The target is a GNAT family acetyltransferase from an unclassified Clostridium, possibly a single domain of it.

Target sequence: MMLKKLKDSVGRIENVCCDIEYRGKGLAKQLLDEVFSFAVQTLNLEKLQLGTYESLGRAINFYLKNGFVEKEELRNSTTHARYYEMILN

Starting nanobody, numbered sequentially along the chain: QVQLQESGGGLVQAGGSLRLSCAASGSIGIIVNSGWYRQAPGKQRELLASINQPGKTRYADSVKDRFTISRDNAKNTVYLQINSLKPEDTAVYYCNSLVTIGGRYYEAYWGQGTQVTVSS

The predicted pose of the binder on its target:
Amino acid sequence: MMLKKLKDSVGRIENVCCDIEYRGKGLAKQLLDEVFSFAVQTLNLEKLQLGTYESLGRAINFYLKNGFVEKEELRNSTTHARYYEMILN
Amino acid sequence: QVQLQESGGGLVQAGGSLRLSCAASGSIGIIVNSGWYRQAPGKQRELLASINQPGKTRYADSVKDRFTISRDNAKNTVYLQINSLKPEDTAVYYCNSLVTIGGRYYEAYWGQGTQVTVSS
Repeated sequence: MMLKKLKDSVGRIENVCCDIEYRGKGLAKQLLDEVFSFAVQTLNLEKLQLGTYESLGRAINFYLKNGFVEKEELRNSTTHARYYEMILN
Repeated sequence: QVQLQESGGGLVQAGGSLRLSCAASGSIGIIVNSGWYRQAPGKQRELLASINQPGKTRYADSVKDRFTISRDNAKNTVYLQINSLKPEDTAVYYCNSLVTIGGRYYEAYWGQGTQVTVSS
């Protein structure tokens, strides 16, 4: 699981689906919680974003359960990519 | 590929102490945030201690008087000193760390674990 620091207090998370597959949803959630804590407390980020493929149903369900919301206007029909965002408090 | 290597576990008598180490290897990545967890057989993995990039620490109430987390930036290593060990501390101890390359990318993953066994 990788976090990129972007402009405008935004972060992008990558490789979440690999952590779900390798270690299961429970350990992937603990990693995600550490990334959330770091993003809020250390980097002062206001948003987290990620992209995934529409075929990755387990990953999509994991994102939705963890407070991500799809940005449907950003769907890419050519690549079948979908984009998700979480507002950080 | 970056790997977290836990070490320093083993068999120890009750009342003894161990020092666990967590180091990032296989890259130039620097550990920024880290936490120590443990998992006893049949139980969920629990957070014991954490340390952030400035060096601020937090502890679970169950261990705060016996366990100390620290870091050595020169060695890119995080330590857990575990004192006054009890048989109920028997578990696999895991490191969870954020590792950065260049301060713009942060990678988080679990280590493989080190066994701690406390005999009475």

All structures and binding effects here are computed, and none has been measured.

## Mutant 1

Problem: What does R104Y/A108F, in the binder's CDR3 loop, do to the starting design?

Solution: It is predicted to strengthen binding greatly and becomes the current lead. Ala108 made a backbone hydrogen bond to target Met1, whereas Phe108 rests against the target's helical Leu31 and Val35. Position 104 keeps its backbone bond to target Lys5. Covering greasy side chains with a ring is a plausible source of the gain, though shedding a positive charge near Lys5 may also help.

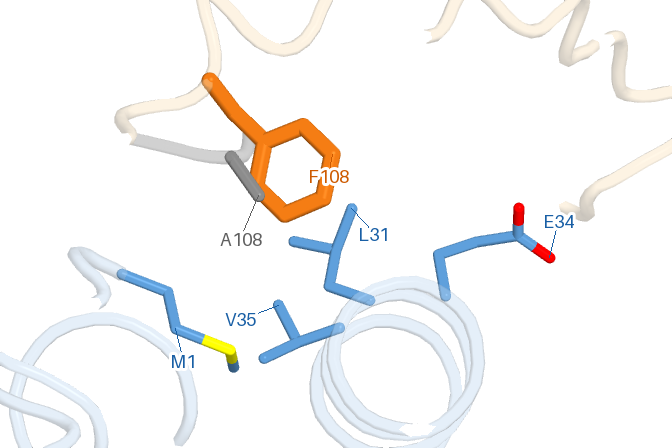
A108F beside target Met1, Leu31, Glu34 and Val35, with the old side chain gray, the new one orange and the target's residues blue. Each close-up shows one of several predicted models, with close polar atoms joined by dashes; only those that persist from model to model count as bonds in the text.

## Mutant 2

Problem: How does Y105R/Y106R/E107D, in CDR3, compare with the current lead?

Solution: Predicted binding is much weaker, and the nanobody cannot be placed reliably. In the lead, Tyr105 lies against target Met2 and Lys4, Tyr106 contacts Leu3, Phe38 and Leu43, and Glu107 grazes Met1. Arginines probably suit neither the hydrophobic patch nor the nearby lysines.

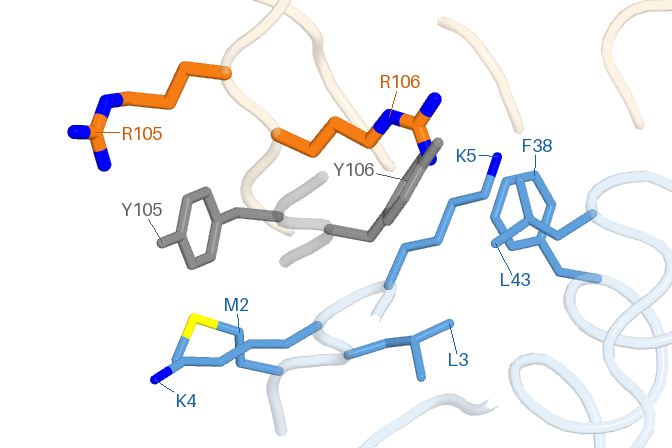
Y105R/Y106R overlaid on the lead's pose, near target Met2, Leu3, Lys4, Phe38 and Leu43.

## Mutant 3

Problem: What happens with S50V in CDR2 and Y106W/F108W in CDR3?

Solution: The calculation strongly disfavors them. Val50 cannot make Ser50's hydrogen bond to target Glu34. Trp106 keeps the tyrosine's contacts and adds Lys5, while Trp108 leaves Leu31 for Leu3 and Met1, retaining Val35. The lost polar bond or the bulkier rings could be responsible.

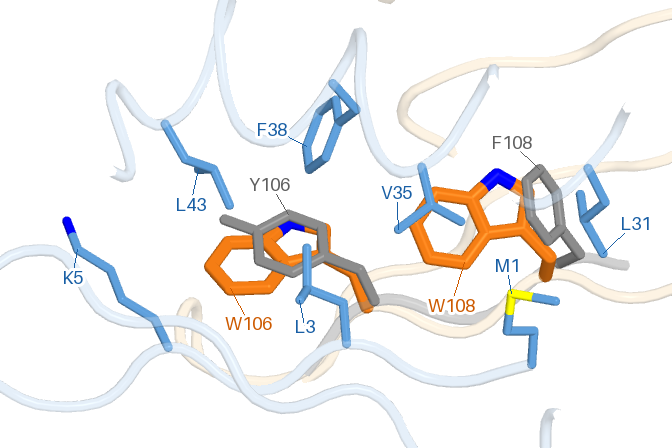
Y106W/F108W among target Met1, Leu3, Leu31, Val35, Phe38 and Leu43.

## Mutant 4

Problem: How does an exchange of CDR3 aromatics, Y104W/Y106F/F108Y, fare?

Solution: It is predicted to diminish binding sharply, leaving no trustworthy model of the complex. Tyr108 would bring a hydroxyl to the target's nonpolar Leu31 and Val35, Phe106 lacks one, and Trp104 adds bulk. The lead's contacts do not single out a cause.

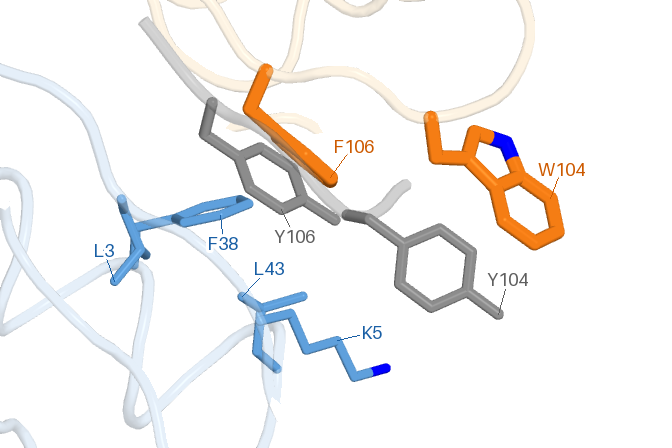
Y104W/Y106F overlaid on the lead's pose, near target Leu3, Lys5, Phe38 and Leu43.

## Mutant 5

Problem: What is the effect of L98M/Y104Q/F108T, all in CDR3?

Solution: This set is predicted to weaken binding. Met98 still touches target Phe38, and Gln104 preserves the backbone bond to Lys5. Thr108, however, trades Leu31 and Val35 for hydrogen bonds to Met1, suggesting that those bonds are a poor substitute for hydrophobic cover.

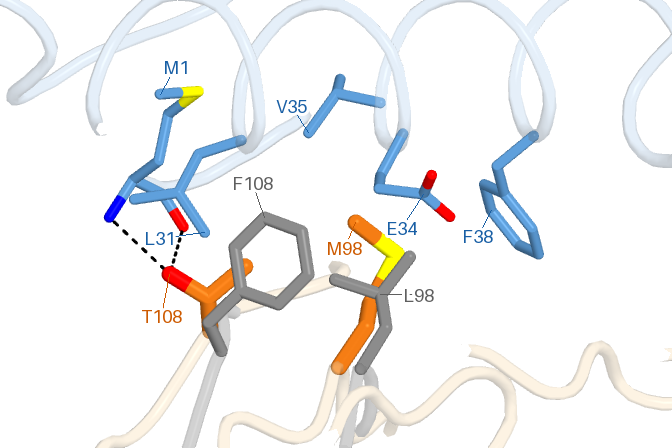
L98M/F108T with target Met1, Leu31, Val35 and Phe38.

## Mutant 6

Problem: How do two CDR3 arginines, Y104R/F108R, affect the lead?

Solution: They are predicted to be highly deleterious, and the binding mode becomes uncertain. Arg104 restores the starting residue, which could bond to the backbone of target Lys5. Suspicion therefore falls more on Arg108, a charge where phenylalanine met Leu31 and Val35.

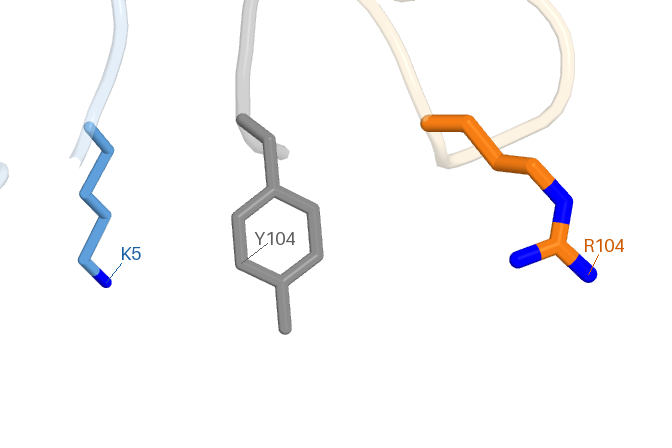
Y104R overlaid on the lead's pose, beside target Lys5.

## Mutant 7

Problem: What comes of Y106G/E107L in CDR3?

Solution: Predicted binding falls steeply, with no dependable placement. Glu107 had little contact to lose, but glycine removes the ring that met target Leu3, Phe38 and Leu43. Its flexibility may also loosen the backbone pairing with Leu3.

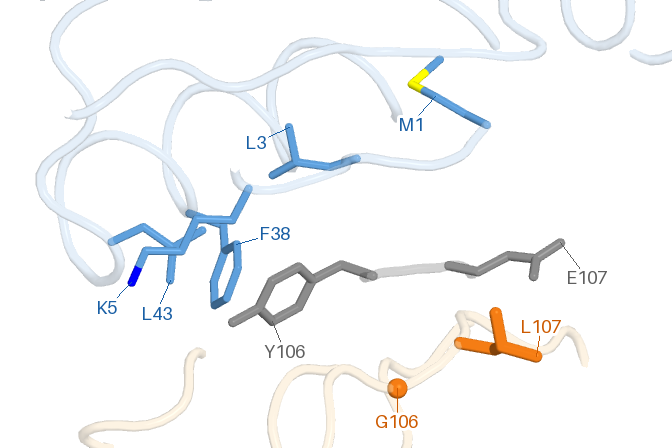
Y106G/E107L overlaid on the lead's pose, near target Met1, Leu3, Phe38 and Leu43.

## Mutant 8

Problem: How does R58N in CDR2 play out alongside G103Y/Y104P in CDR3?

Solution: The mutant is heavily disfavored by the calculation. Arg58 formed a salt bridge with target Glu34 and a hydrogen bond to Ser37. Asn58 makes neither, and binder Ser50 lets go of Glu34 too. Tyr103 finds no stable partner, while Pro104 retains the Lys5 backbone bond and touches Lys4. The dismantled polar network is a likely cost.

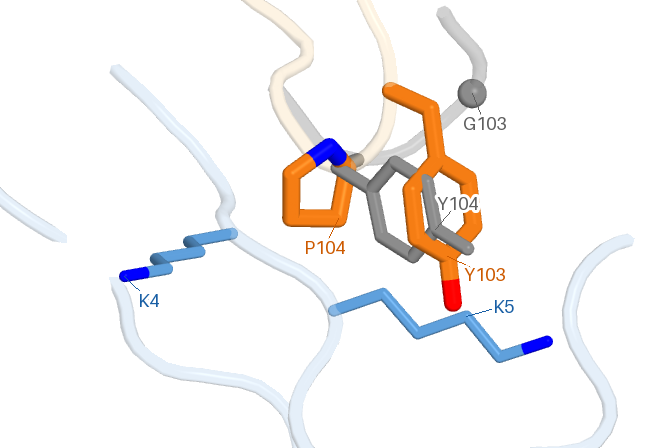
G103Y/Y104P next to target Lys4 and Lys5.

## Mutant 9

Problem: What does R58A/L98F, spanning CDR2 and CDR3, do?

Solution: Predicted binding is weaker. Phe98 extends leucine's contact with target Phe38 to Met1, Glu34 and Val35. But Ala58 gives up the links to Glu34 and Ser37, and the binder's framework residues Tyr37 and Arg45 leave target Leu27. The added contacts apparently do not offset these losses.

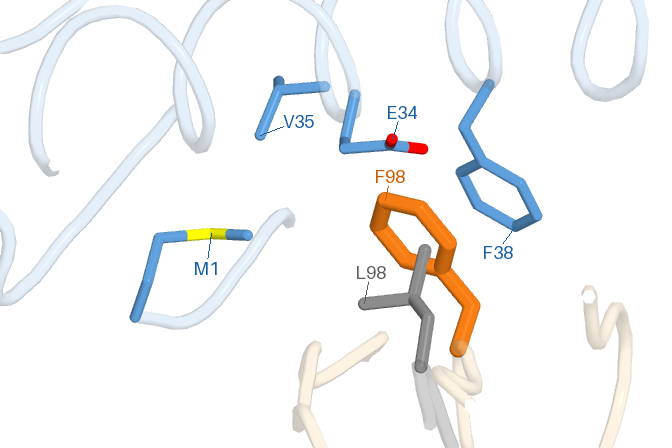
L98F amid target Met1, Glu34, Val35 and Phe38.

## Mutant 10

Problem: Where does L98I/Y106H/F108L, in CDR3, stand against the lead?

Solution: It is predicted to weaken binding severely, and no convincing complex emerges. All three original residues touched the target's hydrophobic surface. His106 is smaller and more polar than tyrosine, Leu108 lacks a ring, and Ile98 branches differently, so the fit may suffer in several places.

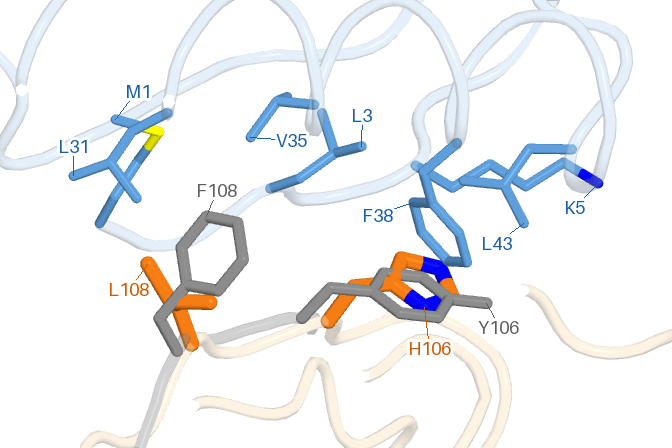
Y106H/F108L near target Leu3, Leu31, Val35, Phe38 and Leu43.

## Mutant 11

Problem: What follows from N33L/S50N/F108V, one mutation in each CDR?

Solution: A large drop in binding is predicted. Position 33 shifts from brushing target Phe38 to brushing Glu34, and Asn50 keeps the Glu34 hydrogen bond. Val108 touches Leu31 and bonds to Met1's backbone but misses Val35, so it may be too short to replace phenylalanine.

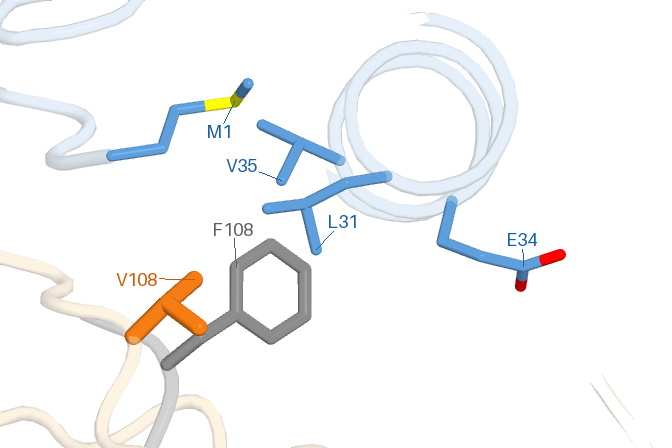
F108V with target Met1, Leu31, Glu34 and Val35.

## Mutant 12

Problem: How does the CDR3 pair L98M/Y105W perform?

Solution: The calculation disfavors it. Met98 keeps target Phe38, Trp105 keeps Met2 and Lys4, and binder Asn33 even gains a hydrogen bond to Glu34. The contacts do not explain this result.

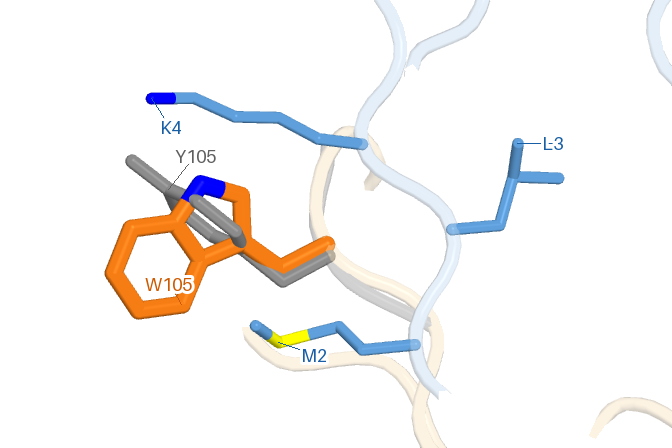
Y105W beside target Met2, Leu3 and Lys4.

## Mutant 13

Problem: What does Y104L/Y105R/F108G do in CDR3?

Solution: It is predicted to diminish binding greatly, leaving the nanobody's position unresolved. Gly108 has no side chain to cover target Leu31 and Val35, and Arg105 would put a positive charge by Lys4. Either could outweigh any effect of Leu104.

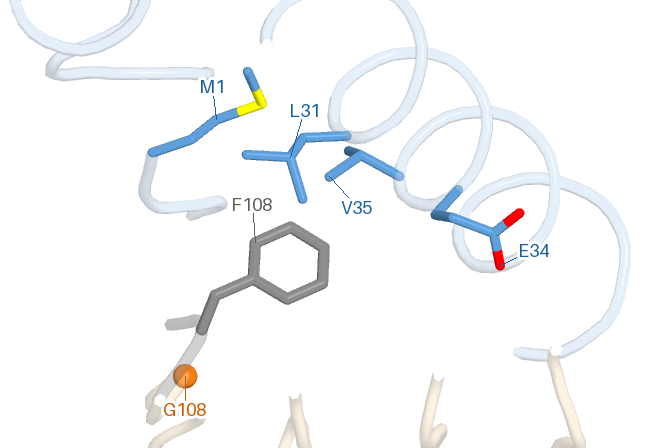
F108G overlaid on the lead's pose, near target Met1, Leu31, Glu34 and Val35.

## Mutant 14

Problem: What is the verdict on Y106R/F108I in CDR3?

Solution: Predicted binding is far weaker, without a credible docked structure. Ile108 stays hydrophobic, but Arg106 brings a charge to target Leu3, Phe38 and Leu43. Losing both rings probably leaves this greasy surface poorly covered.

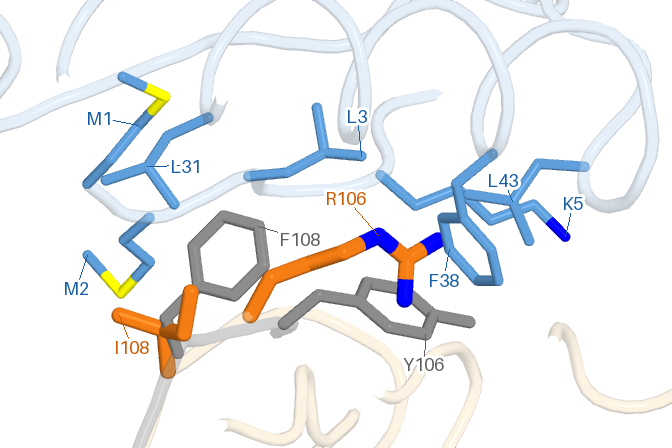
Y106R/F108I overlaid on the lead's pose, near target Leu3, Leu31, Phe38 and Leu43.

## Mutant 15

Problem: How does S50A/R58E in CDR2 combine with Y104L in CDR3?

Solution: The combination is predicted to be very deleterious, and its placement is unreliable. Ala50 cannot hydrogen-bond to target Glu34, and Glu58 would turn a salt bridge with that residue into repulsion. These seem likelier causes than Leu104, since tyrosine there bound through its backbone.

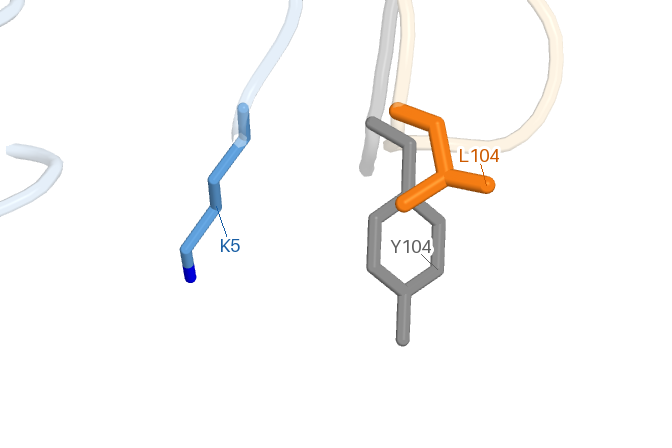
Y104L beside target Lys5.

## Mutant 16

Problem: What happens when CDR3 takes on G102N/Y104R/F108K?

Solution: The calculation disfavors this by a wide margin and settles on no clear binding mode. Gly102 had no lasting target contact, and Arg104 was present at the start. Lys108 is the main suspect, again offering a charge to the target's Leu31 and Val35.

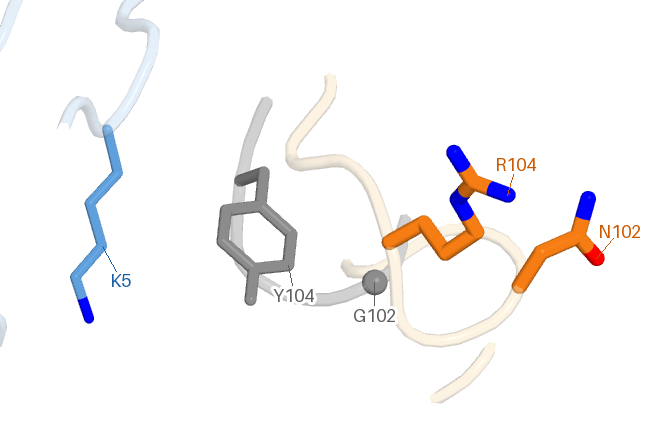
G102N/Y104R overlaid on the lead's pose, near target Lys5.

## Mutant 17

Problem: What is the effect of I31R/N52R/Y104I, one mutation in each CDR?

Solution: This mutant is predicted to boost binding and becomes the current lead. Asn52 only skimmed target Gln41, whereas the longer Arg52 lies against Phe38 and Gln41 and hydrogen-bonds to Gln41 and Thr42. Binder Asn33, Lys56 and Tyr105 gain hydrogen bonds to target Glu34, Gln41 and Lys4, respectively. Arg31, like the isoleucine before it, makes no steady contact, and Ile104 keeps the Lys5 backbone bond. Arg52 is the likeliest contributor, though it is never tested alone.

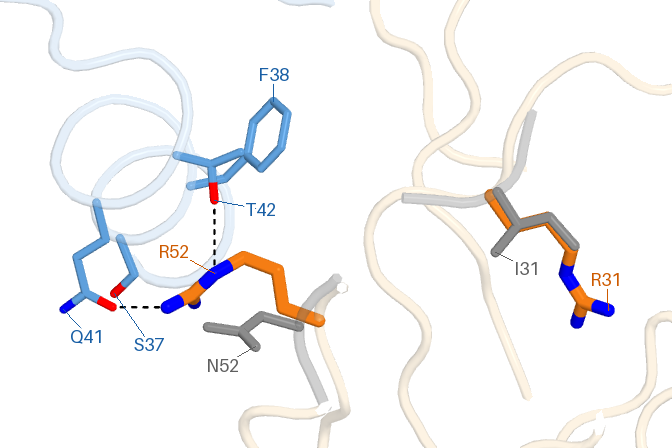
I31R/N52R, with target Ser37, Phe38, Gln41 and Thr42.

## Mutant 18

Problem: How does N33D/S50A/Y105W, across the three CDRs, compare with the current lead?

Solution: It is predicted to weaken binding. Asp33 and Ala50 both lose hydrogen bonds to target Glu34, and Asp33 sets a like charge beside it. Trp105 stays on Met2 and Lys4 and reaches Glu14, but drops the Lys4 hydrogen bond. The poorer match around Glu34 probably matters.

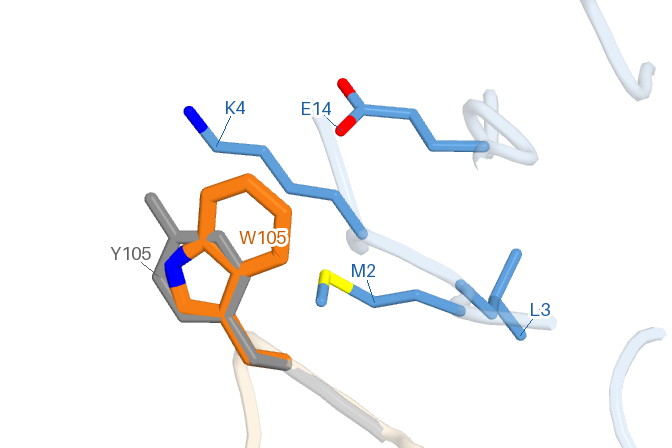
Y105W with target Met2, Leu3, Lys4 and Glu14.

## Mutant 19

Problem: What results from V32L in CDR1 with G103P/F108P in CDR3?

Solution: Predicted binding is much weaker, and the complex is poorly defined. Leu32 enlarges a side chain that touched target Phe38, and Pro108 removes the ring from Leu31 and Val35. The prolines may also distort the loop that pairs with the target's strand.

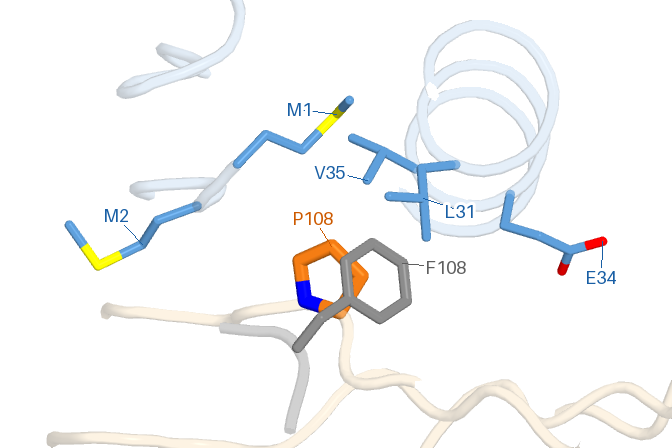
F108P near target Met1, Met2, Leu31, Glu34 and Val35.

## The resulting design

The best design is mutant 17, which carries I31R/N52R/R104I/A108F relative to the start. Its predicted binding is much stronger than the starting nanobody's, with moderate confidence in the modelled interface.

Final sequence: QVQLQESGGGLVQAGGSLRLSCAASGSIGIRVNSGWYRQAPGKQRELLASIRQPGKTRYADSVKDRFTISRDNAKNTVYLQINSLKPEDTAVYYCNSLVTIGGIYYEFYWGQGTQVTVSS

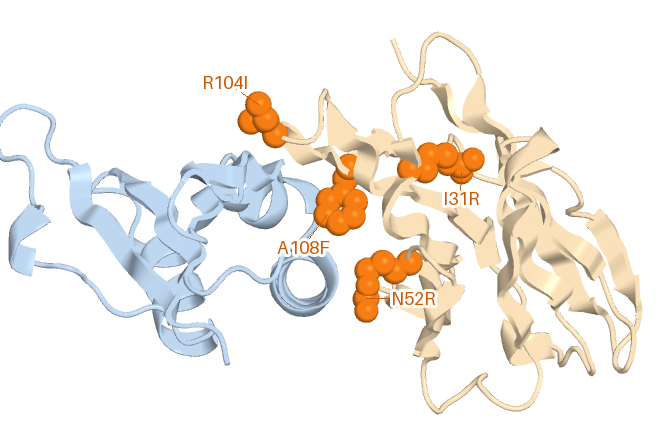
The final complex, with the target pale blue, the binder pale orange and side chains that differ from the start as orange spheres.

## What this target wants

The predictions favor a CDR3 that pairs with the target's N-terminal strand while covering the neighboring hydrophobic surface. Binder Tyr106 does both, bonding to Leu3's backbone and contacting Leu3, Phe38 and Leu43. Phe108 covers Leu31 and Val35, and Tyr105 lies along Met2 and Lys4. Position 104 bonds to Lys5 through its backbone and accepts varied side chains. The binder's Val32 and Leu98 add nonpolar contact with target Phe38, and its framework Tyr37 and Trp110 cover Leu27 and Leu31.

Along the helix's polar side, the calculations favor hydrogen-bond donors and positive charge. Binder Asn33, Ser50 and Arg58 surround target Glu34, while Arg52 and Lys56 reach Gln41.

They disfavor mutants that put acids near Glu34, remove Arg58, or replace the rings at 105, 106 and 108, even with other aromatics. Because every mutant combines changes, these preferences for single positions remain inferences.